The target was an archaeal DUF2283 domain-containing protein, possibly just one domain of it: MENKNFSYDSYSDSLIIINRQENEIVRKNFEVGDIIFSLTGKGKIVGIEIREFSSFLESCNLDSKIAETLSSVEFIINVKKEAIFSVLKIGFLQGNVEVTKNIPLVMPLINQ

The starting binder was an antibody Fv: VH: EVQLVESGPGLVKPSETLSLTCTVSRFGLSYFLLTWIRQPPGKGLEWIGGILGGALTEYSSWAKSRVTISVDTSKNQFSLKLSSVTAADTAVYYCARSGGSSSKDALLPGLWGQGTLVTVSS VL: DIQMTQSPSSLSASVGDRVTITCQSIKSSKDLYLGWYQQKPGKAPKLLIYEASSLQSGVPSRFSGSGSGTDFTLTISSLQPEDFATYYCAGADFDSYWITFGQGTKVEIK

Modelled complex:
């Protein structure tokens, strides 16, 4: 947990996930709703921001308080045809027990 | 807690347009496949079509000529319009959503509305 | 469109029986997301099995799915009174977002 690839800011209610190497340069952003993907010039997704993350959790039928106890975050992406198939995998503490949830999402690759 | 609620007239005259709406959370319009399914009385489930990200639509082959699925982001709704109805269009109509904690599948719907009966009759 | 063919169309069984329902598709499972639904009278369908064999959360372990390619099976290992329902297979074609349901199998308790 000390070497995290993510941060959640409760003031802005934003979850940021970084998978960028030091020599990779963000060239463009791609938005679907309140999710922002940061891409290299070759189209590699190296960063993800989920705005209004507490509301996002509620829409997935999850407790929004999960955002305050995140222990791990992984955003798995498979681009197929004109869609982004993804799983947001979150770990969080419920008492002293770590719980993991997988949230499948599908988003269009259009109008960007 | 997310719920899907179908609404619209329960009675439609032949040759007119059947129009239904489904209220979803605003994130349901962006990150999940939203779909319409119908079930004629005593018969099986029939997929009508769906919409992804408020923009990308797909329809069953019979639906392409008569069906429009669209969204209204300001009202958190997606809609079904089925034109030129006949008695064969009498069915329970469901709206449904894939993904999230209610479905472990990104395409197959796991969250369903209660359904609304639409009768096509003079 | 994908065509999904279910068998049998109906069956009668006793509590405790092992029940098997089959589903055939035109397309291979490589391109097809296959699931199973349960529907009780007057209710919306409930997803039981996704990705052919994975159990949806909250579904009793007596339900299982198997199969690959074009042939898929739902098994109820020990039928319970609450399992009286109609069962549908459903396939999604990833390349076209098509969803297709089988014709249904009505399971009646003797």
């Amino acid at each position: 947990m000390e070497n995290k690839n993510f941060s959640y800011d409760s003031y802005s209610d934003s979850l940021i996930i970084i998978n960028r190497q030091e020599n990779e340069i963000v060239r463009k952003n791609f938005e679907v709703g309140d999710i922002i993907f940061s891409l290299t010039g070759k189209g590699k997704i190296v960063g993800i921001e989920i705005r209004e993350f507490s509301s996002f959790l509620e829409s997935c039928n999850l407790d929004s308080k999960i955002a305050e106890t995140l222990s791990s975050v992984e955003f798995i992406i498979n681009v197929k045809k004109e869609a982004i198939f993804s799983v947001l995998k979150i770990g969080f503490l419920q008492g002293n027990v770590e719980v993991t949830k997988n949230i499948p999402l599908v988003m269009p690759l259009i109008n960007q | 807690e997310v719920q899907l609620v179908e609404s619209g007239p329960g009675l439609v005259k032949p040759s007119e347009t059947l129009s239904l709406t489904c209220t979803v959370s605003r994130f349901g319009l962006s990150y999940f496949l939203l779909t319409w399914i119908r079930q004629p009385p005593g018969k099986g489930l029939e997929w009508i079509g769906g919409i992804l990200g408020g923009a990308l639509t797909e329809y069953s082959s019979w639906a392409k000529s008569r069906v429009t699925i669209s969204v209204d982001t300001s009202k958190n709704q997606f809609s079904l319009k089925l034109s030129s109805v006949t008695a064969a269009d009498t069915a329970v109509y469901y709206c449904a959503r894939s993904g999230g904690s209610s479905s472990k599948d990104a395409l197959l719907p796991g969250l369903w509305g209660q359904g609304t009966l639409v009768t096509v009759s003079s | 469109d994908i065509q999904m063919t279910q068998s049998p169309s109906s069956l009668s069984a006793s509590v405790g029986d092992r029940v098997t329902i089959t589903c055939q598709s035109i397309k291979s499972s490589k391109d097809l997301y296959l699931g199973w639904y349960q529907q009780k009278p007057g209710k919306a369908p409930k997803l039981l099995i996704y990705e052919a064999s994975s159990l949806q959360s909250g579904v009793p372990s007596r339900f299982s799915g198997s199969g690959s390619g074009t042939d898929f099976t739902l098994t109820i290992s020990s039928l319970q009174p609450e399992d009286f329902a109609t069962y549908y297979c459903a396939g999604a074609d990833f390349d076209s977002y098509w969803i297709t349901f089988g014709q249904g199998t009505k399971v009646e308790i003797k």

The site combined a helical stretch around target Ser59 and Cys60, the adjoining loop at Asn61, and strands carrying Phe85 and Pro104 to Met107. Binder residues are marked heavy or light and numbered sequentially along each chain. All structures and outcomes here were computed, and none came from an assay.

## Heavy L52Q

Predicted affinity after heavy L52Q stood far below the baseline, initially the starting design. Heavy Leu52, in CDR-H2, had packed against target Val106. The variant could not be placed reliably, but a polar amide was probably a poor partner for that hydrophobic side chain.

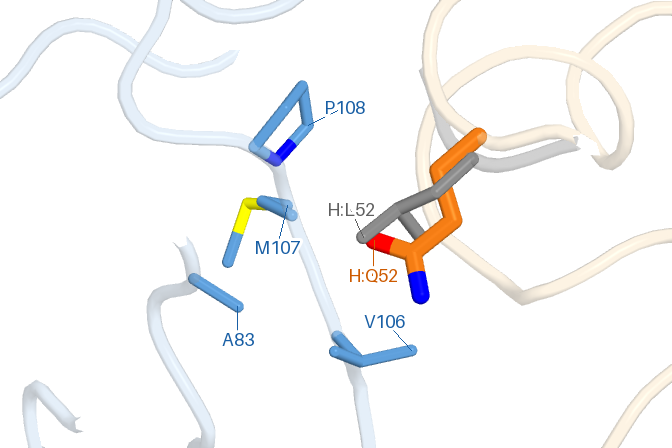
Heavy L52Q overlaid on the earlier pose near target Val106 and Pro108, with the old side chain gray, the new one orange and target residues blue. Only one of the repeated predictions is pictured each time, with dashes for its possible hydrogen bonds; some don't hold up in repeat predictions, and the text doesn't count them.

## Heavy L56Y

With heavy L56Y, predicted binding went down. Heavy Leu56, also in CDR-H2, had rested against target Glu82, whereas tyrosine found no lasting contact. Heavy Ser101 also lost hydrogen bonds to the backbone of target Cys60 and Asn61. The ring may have been too bulky here.

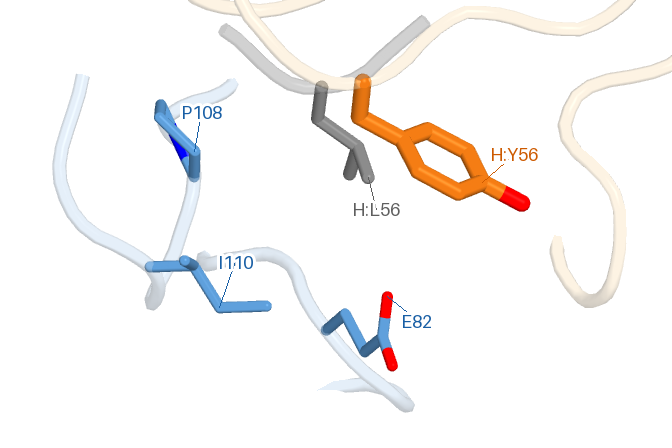
Heavy L56Y near target Glu82, Pro108 and Ile110.

## Heavy L56I and S101N

Together, heavy L56I and S101N enhanced predicted affinity and became the baseline. Heavy Ile56 kept target Glu82 and added Pro108, a natural partner for an aliphatic side chain. In CDR-H3, heavy Asn101 kept the backbone-to-backbone bond with target Cys60 and packed against Asn61 and Leu62, though serine's other hydrogen bonds disappeared. Heavy Arg97 gained a bond to target Asn61 while heavy Val2 lost one. Neither substitution was tried alone, so the credit could not be divided.

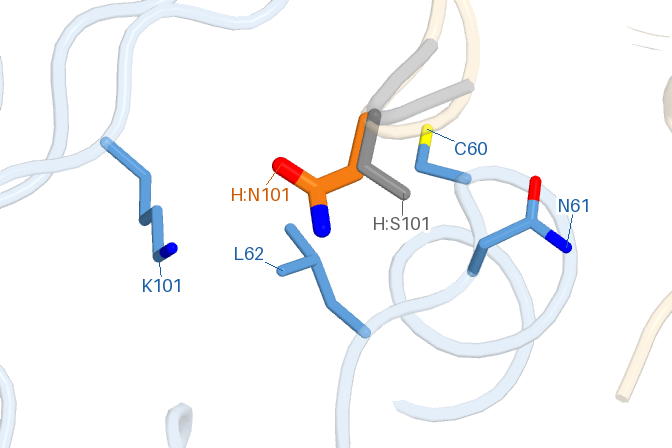
Heavy S101N beside target Cys60, Asn61 and Leu62.

## Heavy L107K

Heavy L107K was predicted to be a strongly affinity-reducing change. Heavy Leu107, in CDR-H3, had lain against target Phe85. No trustworthy pose emerged with lysine, plausibly because burying a charge in that greasy contact was costly.

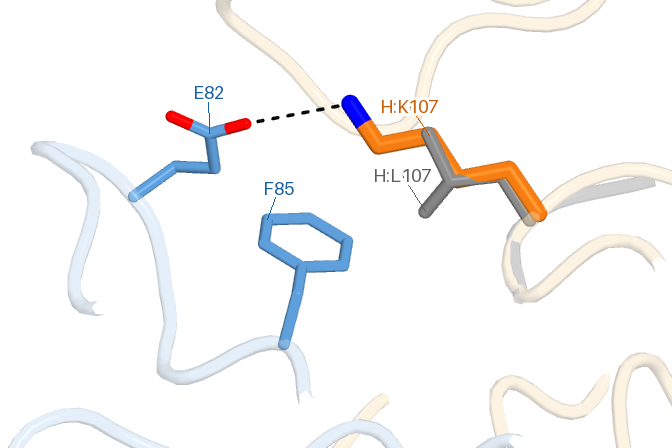
Heavy L107K near target Glu82 and Phe85.

## Heavy R97G

After heavy R97G, computed affinity fell far below the baseline. Heavy Arg97, at the base of CDR-H3, had hydrogen-bonded to target Asn61 and the Ser59 backbone. The variant's placement was uncertain, but glycine offered no side chain for such bonds and may have loosened the loop.

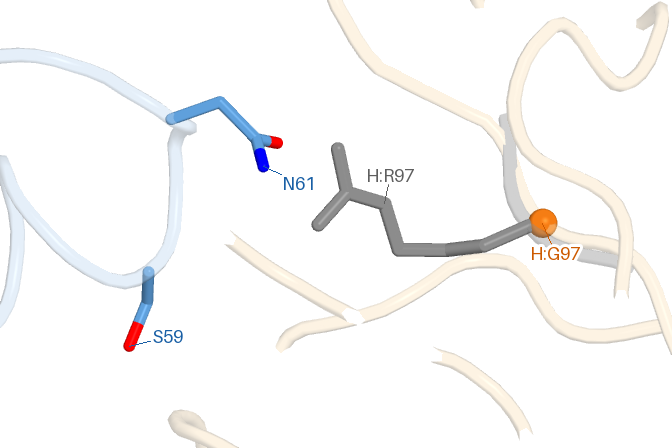
Heavy R97G overlaid on the earlier pose beside target Ser59 and Asn61.

## Heavy F27Y and S103T

Heavy F27Y with S103T left predicted binding about the same and was not kept. In CDR-H1, heavy Phe27 had packed against target Asp34, Ser55, Phe56 and Ser59. Tyrosine retained only the Ser55 packing but hydrogen-bonded to Asp34, perhaps an even trade. Heavy residue 103, in CDR-H3, grazed target Pro104 as either serine or threonine.

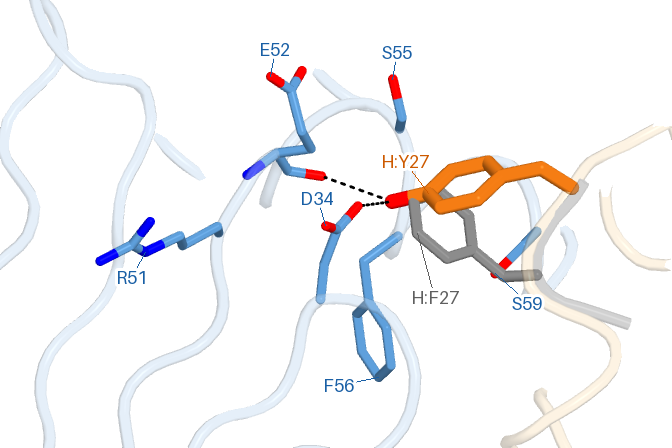
Heavy F27Y near target Asp34, Ser55, Phe56 and Ser59.

## Heavy S103F

The heavy S103F substitution reduced predicted affinity. Where serine had only brushed target Pro104, phenylalanine packed against Ile76 to Asn78 and Phe85 to Val87. However, heavy Gly100 lost its backbone bond with target Pro104, and heavy Arg97 its bond to Asn61. The new packing seemed to come at the expense of the loop's existing hydrogen bonds.

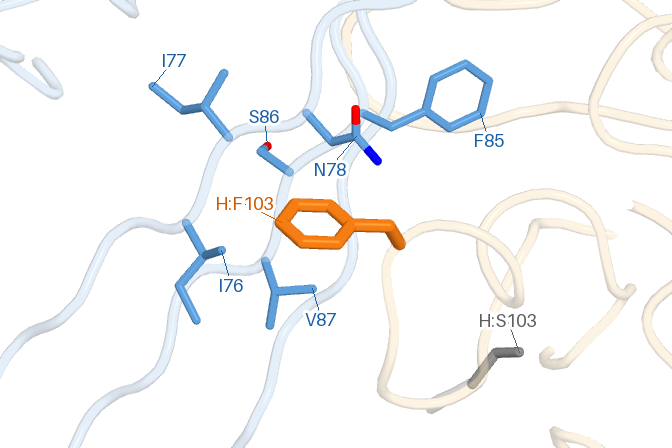
Heavy S103F near target Ile76, Phe85 and Val87, with the old binder overlaid on the new pose.

## Heavy R97G and light F94L

Heavy R97G combined with light F94L was a large affinity-reducing change in the prediction. Light Phe94, in CDR-L3, had packed against target Ala83 and Phe85, and the variant yielded no dependable pose. Since removing the arginine had been so damaging alone, this said little about the leucine.

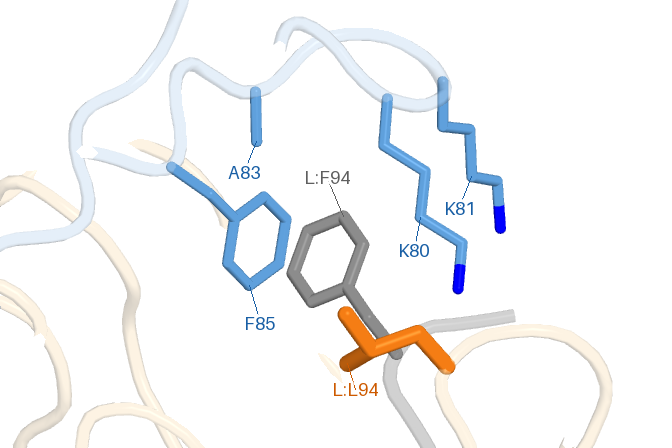
Light F94L overlaid on the earlier pose near target Lys80, Ala83 and Phe85.

## Heavy R26K

Predicted affinity after heavy R26K rose above the baseline, and the substitution was carried forward. Heavy Arg26, in CDR-H1, had formed salt bridges with target Asp34 and Glu52. Lysine kept the charge but only skimmed target Glu58 and Ser59, and heavy Phe27 lost its packing on Ser59. These contacts did not explain the gain.

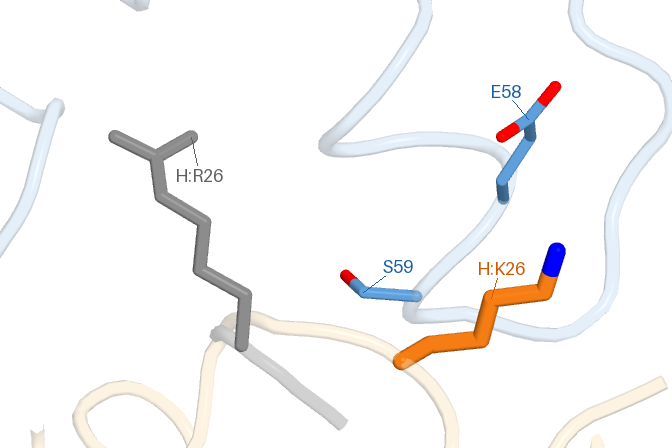
Heavy R26K near target Glu58 and Ser59, with the old binder overlaid on the new pose.

## Heavy S102D

Heavy S102D moved predicted binding upward and joined the baseline. In CDR-H3, heavy Ser102 had hydrogen-bonded to target Asn61, and aspartate kept that bond while also packing against the residue. A carboxylate accepts hydrogen bonds well from an amide, which may have helped. Elsewhere, light Asp95 gained a salt bridge with target Lys80, and heavy Ala55 reached Pro108.

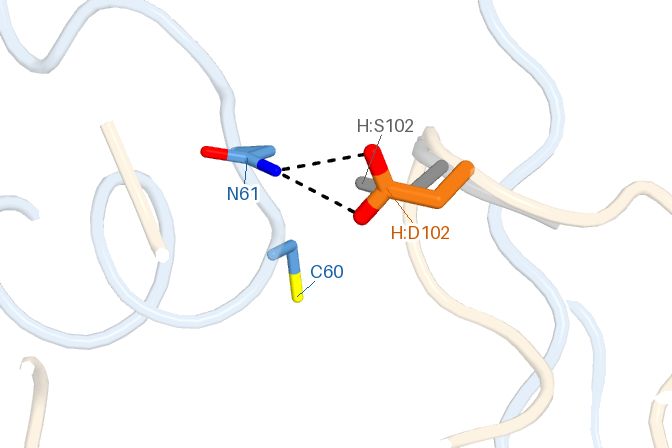
Heavy S102D beside target Cys60 and Asn61.

## Heavy R97Y

The heavy R97Y substitution sharply reduced predicted affinity. Tyrosine still hydrogen-bonded to the target Ser59 backbone, but heavy Gly100 and Asn101 lost their backbone bonds with target Pro104 and Cys60, and heavy Phe32 came off Cys60. Taken with the glycine result, this suggested that arginine's shape or charge supported the surrounding interface beyond that single bond.

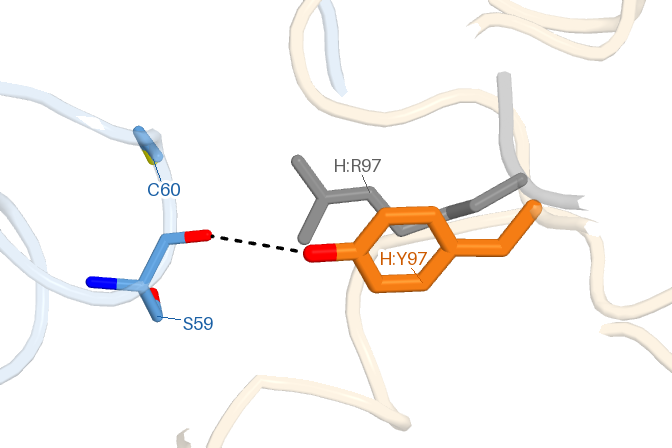
Heavy R97Y beside target Ser59 and Cys60.

## Heavy A55V

Heavy A55V was modelled as roughly affinity-neutral and was not adopted. Alanine and valine at this CDR-H2 position both packed against target Pro108, so the extra bulk found no new partner. The salt bridge between light Asp95 and target Lys80 disappeared.

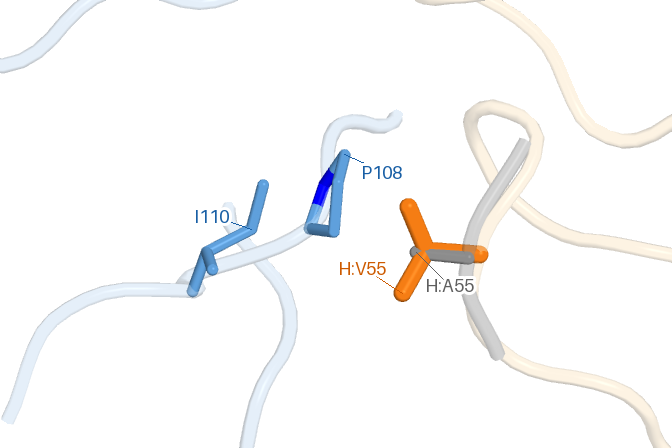
Heavy A55V near target Pro108 and Ile110.

## Heavy-chain partner: light D95T

Expected affinity after light D95T stood about level with the baseline, which was retained. Light Asp95, in CDR-L3, had made the salt bridge to target Lys80 and a backbone hydrogen bond to Lys81, while threonine merely grazed Lys81. Those bonds apparently contributed little, as is common when water competes for them.

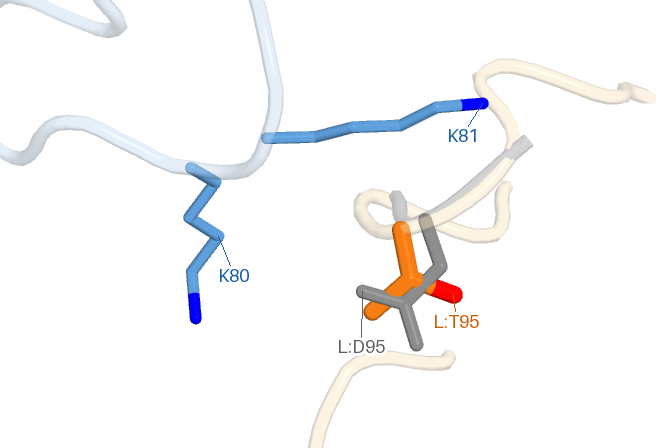
Light D95T near target Lys80 and Lys81.

## Heavy F27T and G53L

For heavy F27T with G53L, predicted binding declined. Before and after, heavy residue 27 scarcely met target Ser59, and heavy residue 53, in CDR-H2, scarcely met Pro108. However, heavy Phe32 lost its backbone bond with target Val106, and heavy Ile56 its packing on Pro108. Either substitution could have shifted the loops.

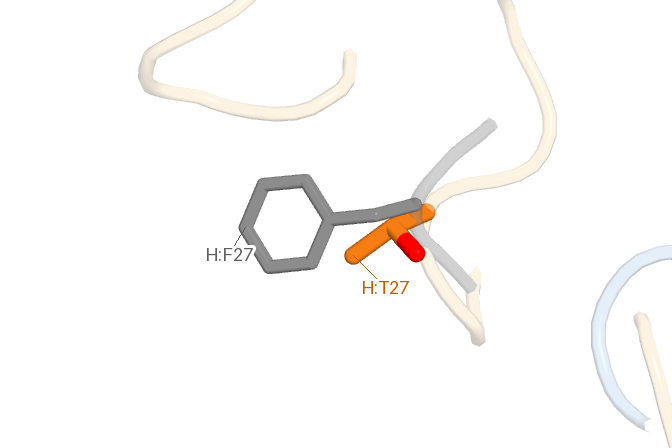
Heavy F27T, with no target residue close enough to be drawn.

## Heavy N101W

The heavy N101W substitution greatly reduced predicted affinity. Heavy Asn101 had bonded to the backbone of target Cys60 and Asn61 and packed against Asn61 and Leu62. Tryptophan gave all this up for a glancing contact with target Asn102, and heavy Phe32 lost its hold on Cys60 and Val106. A spot that accepted serine and asparagine probably had no room for an indole.

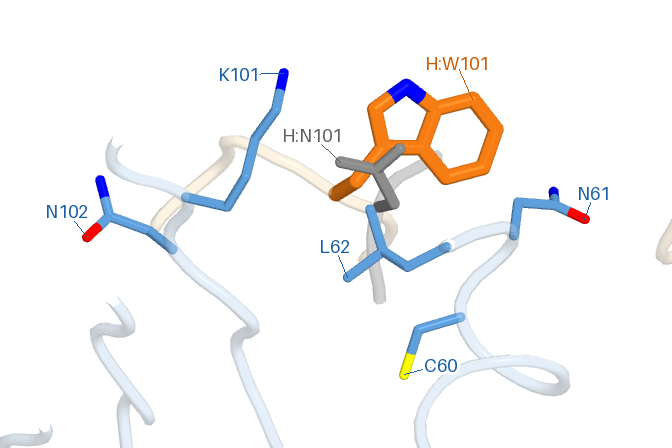
Heavy N101W near target Cys60, Asn61, Leu62 and Asn102.

## Heavy F32H and light F94M

Heavy F32H with light F94M was predicted to be an affinity-reducing change. In CDR-H1, heavy His32 kept the backbone bond with target Val106 but lost phenylalanine's packing on Cys60 and Leu105. Light Met94 retained target Phe85 and added Lys80. The more polar histidine was the likelier cause, though it was not tested alone.

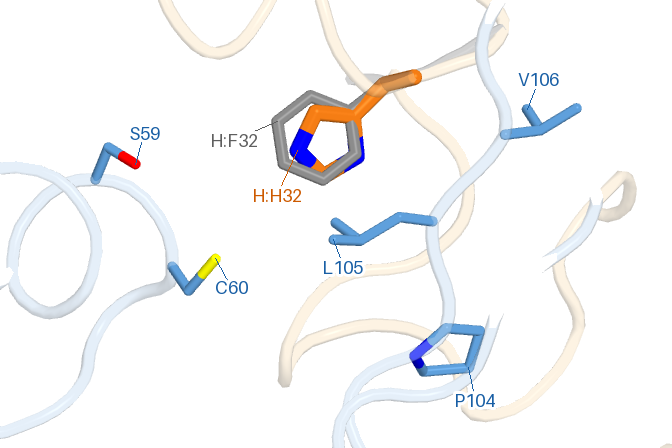
Heavy F32H near target Cys60, Leu105 and Val106.

## What the predictions favored

The best design carried heavy R26K, L56I, S101N and S102D, and was predicted to bind far better than the start: VH: EVQLVESGPGLVKPSETLSLTCTVSKFGLSYFLLTWIRQPPGKGLEWIGGILGGAITEYSSWAKSRVTISVDTSKNQFSLKLSSVTAADTAVYYCARSGGNDSKDALLPGLWGQGTLVTVSS VL: DIQMTQSPSSLSASVGDRVTITCQSIKSSKDLYLGWYQQKPGKAPKLLIYEASSLQSGVPSRFSGSGSGTDFTLTISSLQPEDFATYYCAGADFDSYWITFGQGTKVEIK

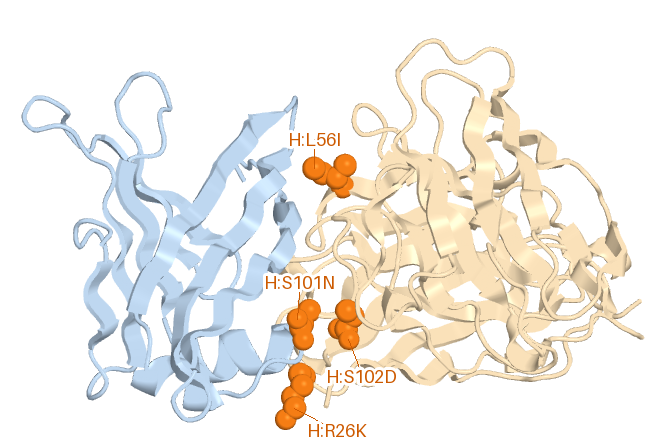
The final complex, with the target pale blue, the binder pale orange and side chains differing from the start as orange spheres.

Along target Ser59 to Leu62, the predictions favored arginine at heavy 97, a compact polar residue at heavy 101 and aspartate at heavy 102. On the hydrophobic strands they favored leucine at heavy 52 against target Val106 and at heavy 107 against Phe85, probably with phenylalanine at heavy 32 and an aliphatic residue at heavy 56. Heavy Tyr31, never varied, also packed broadly and bonded to the backbone of target Asp34 and Val106. Lysine was preferred to arginine at heavy 26 for unclear reasons, while heavy 55 and light 95 tolerated the substitutions tried.

The changes to avoid, by these predictions, were polar or charged replacements for the two leucines, loss of heavy Arg97, and large rings at heavy 56, 101 or 103. Added packing did not appear to pay when it cost hydrogen bonds to the target backbone.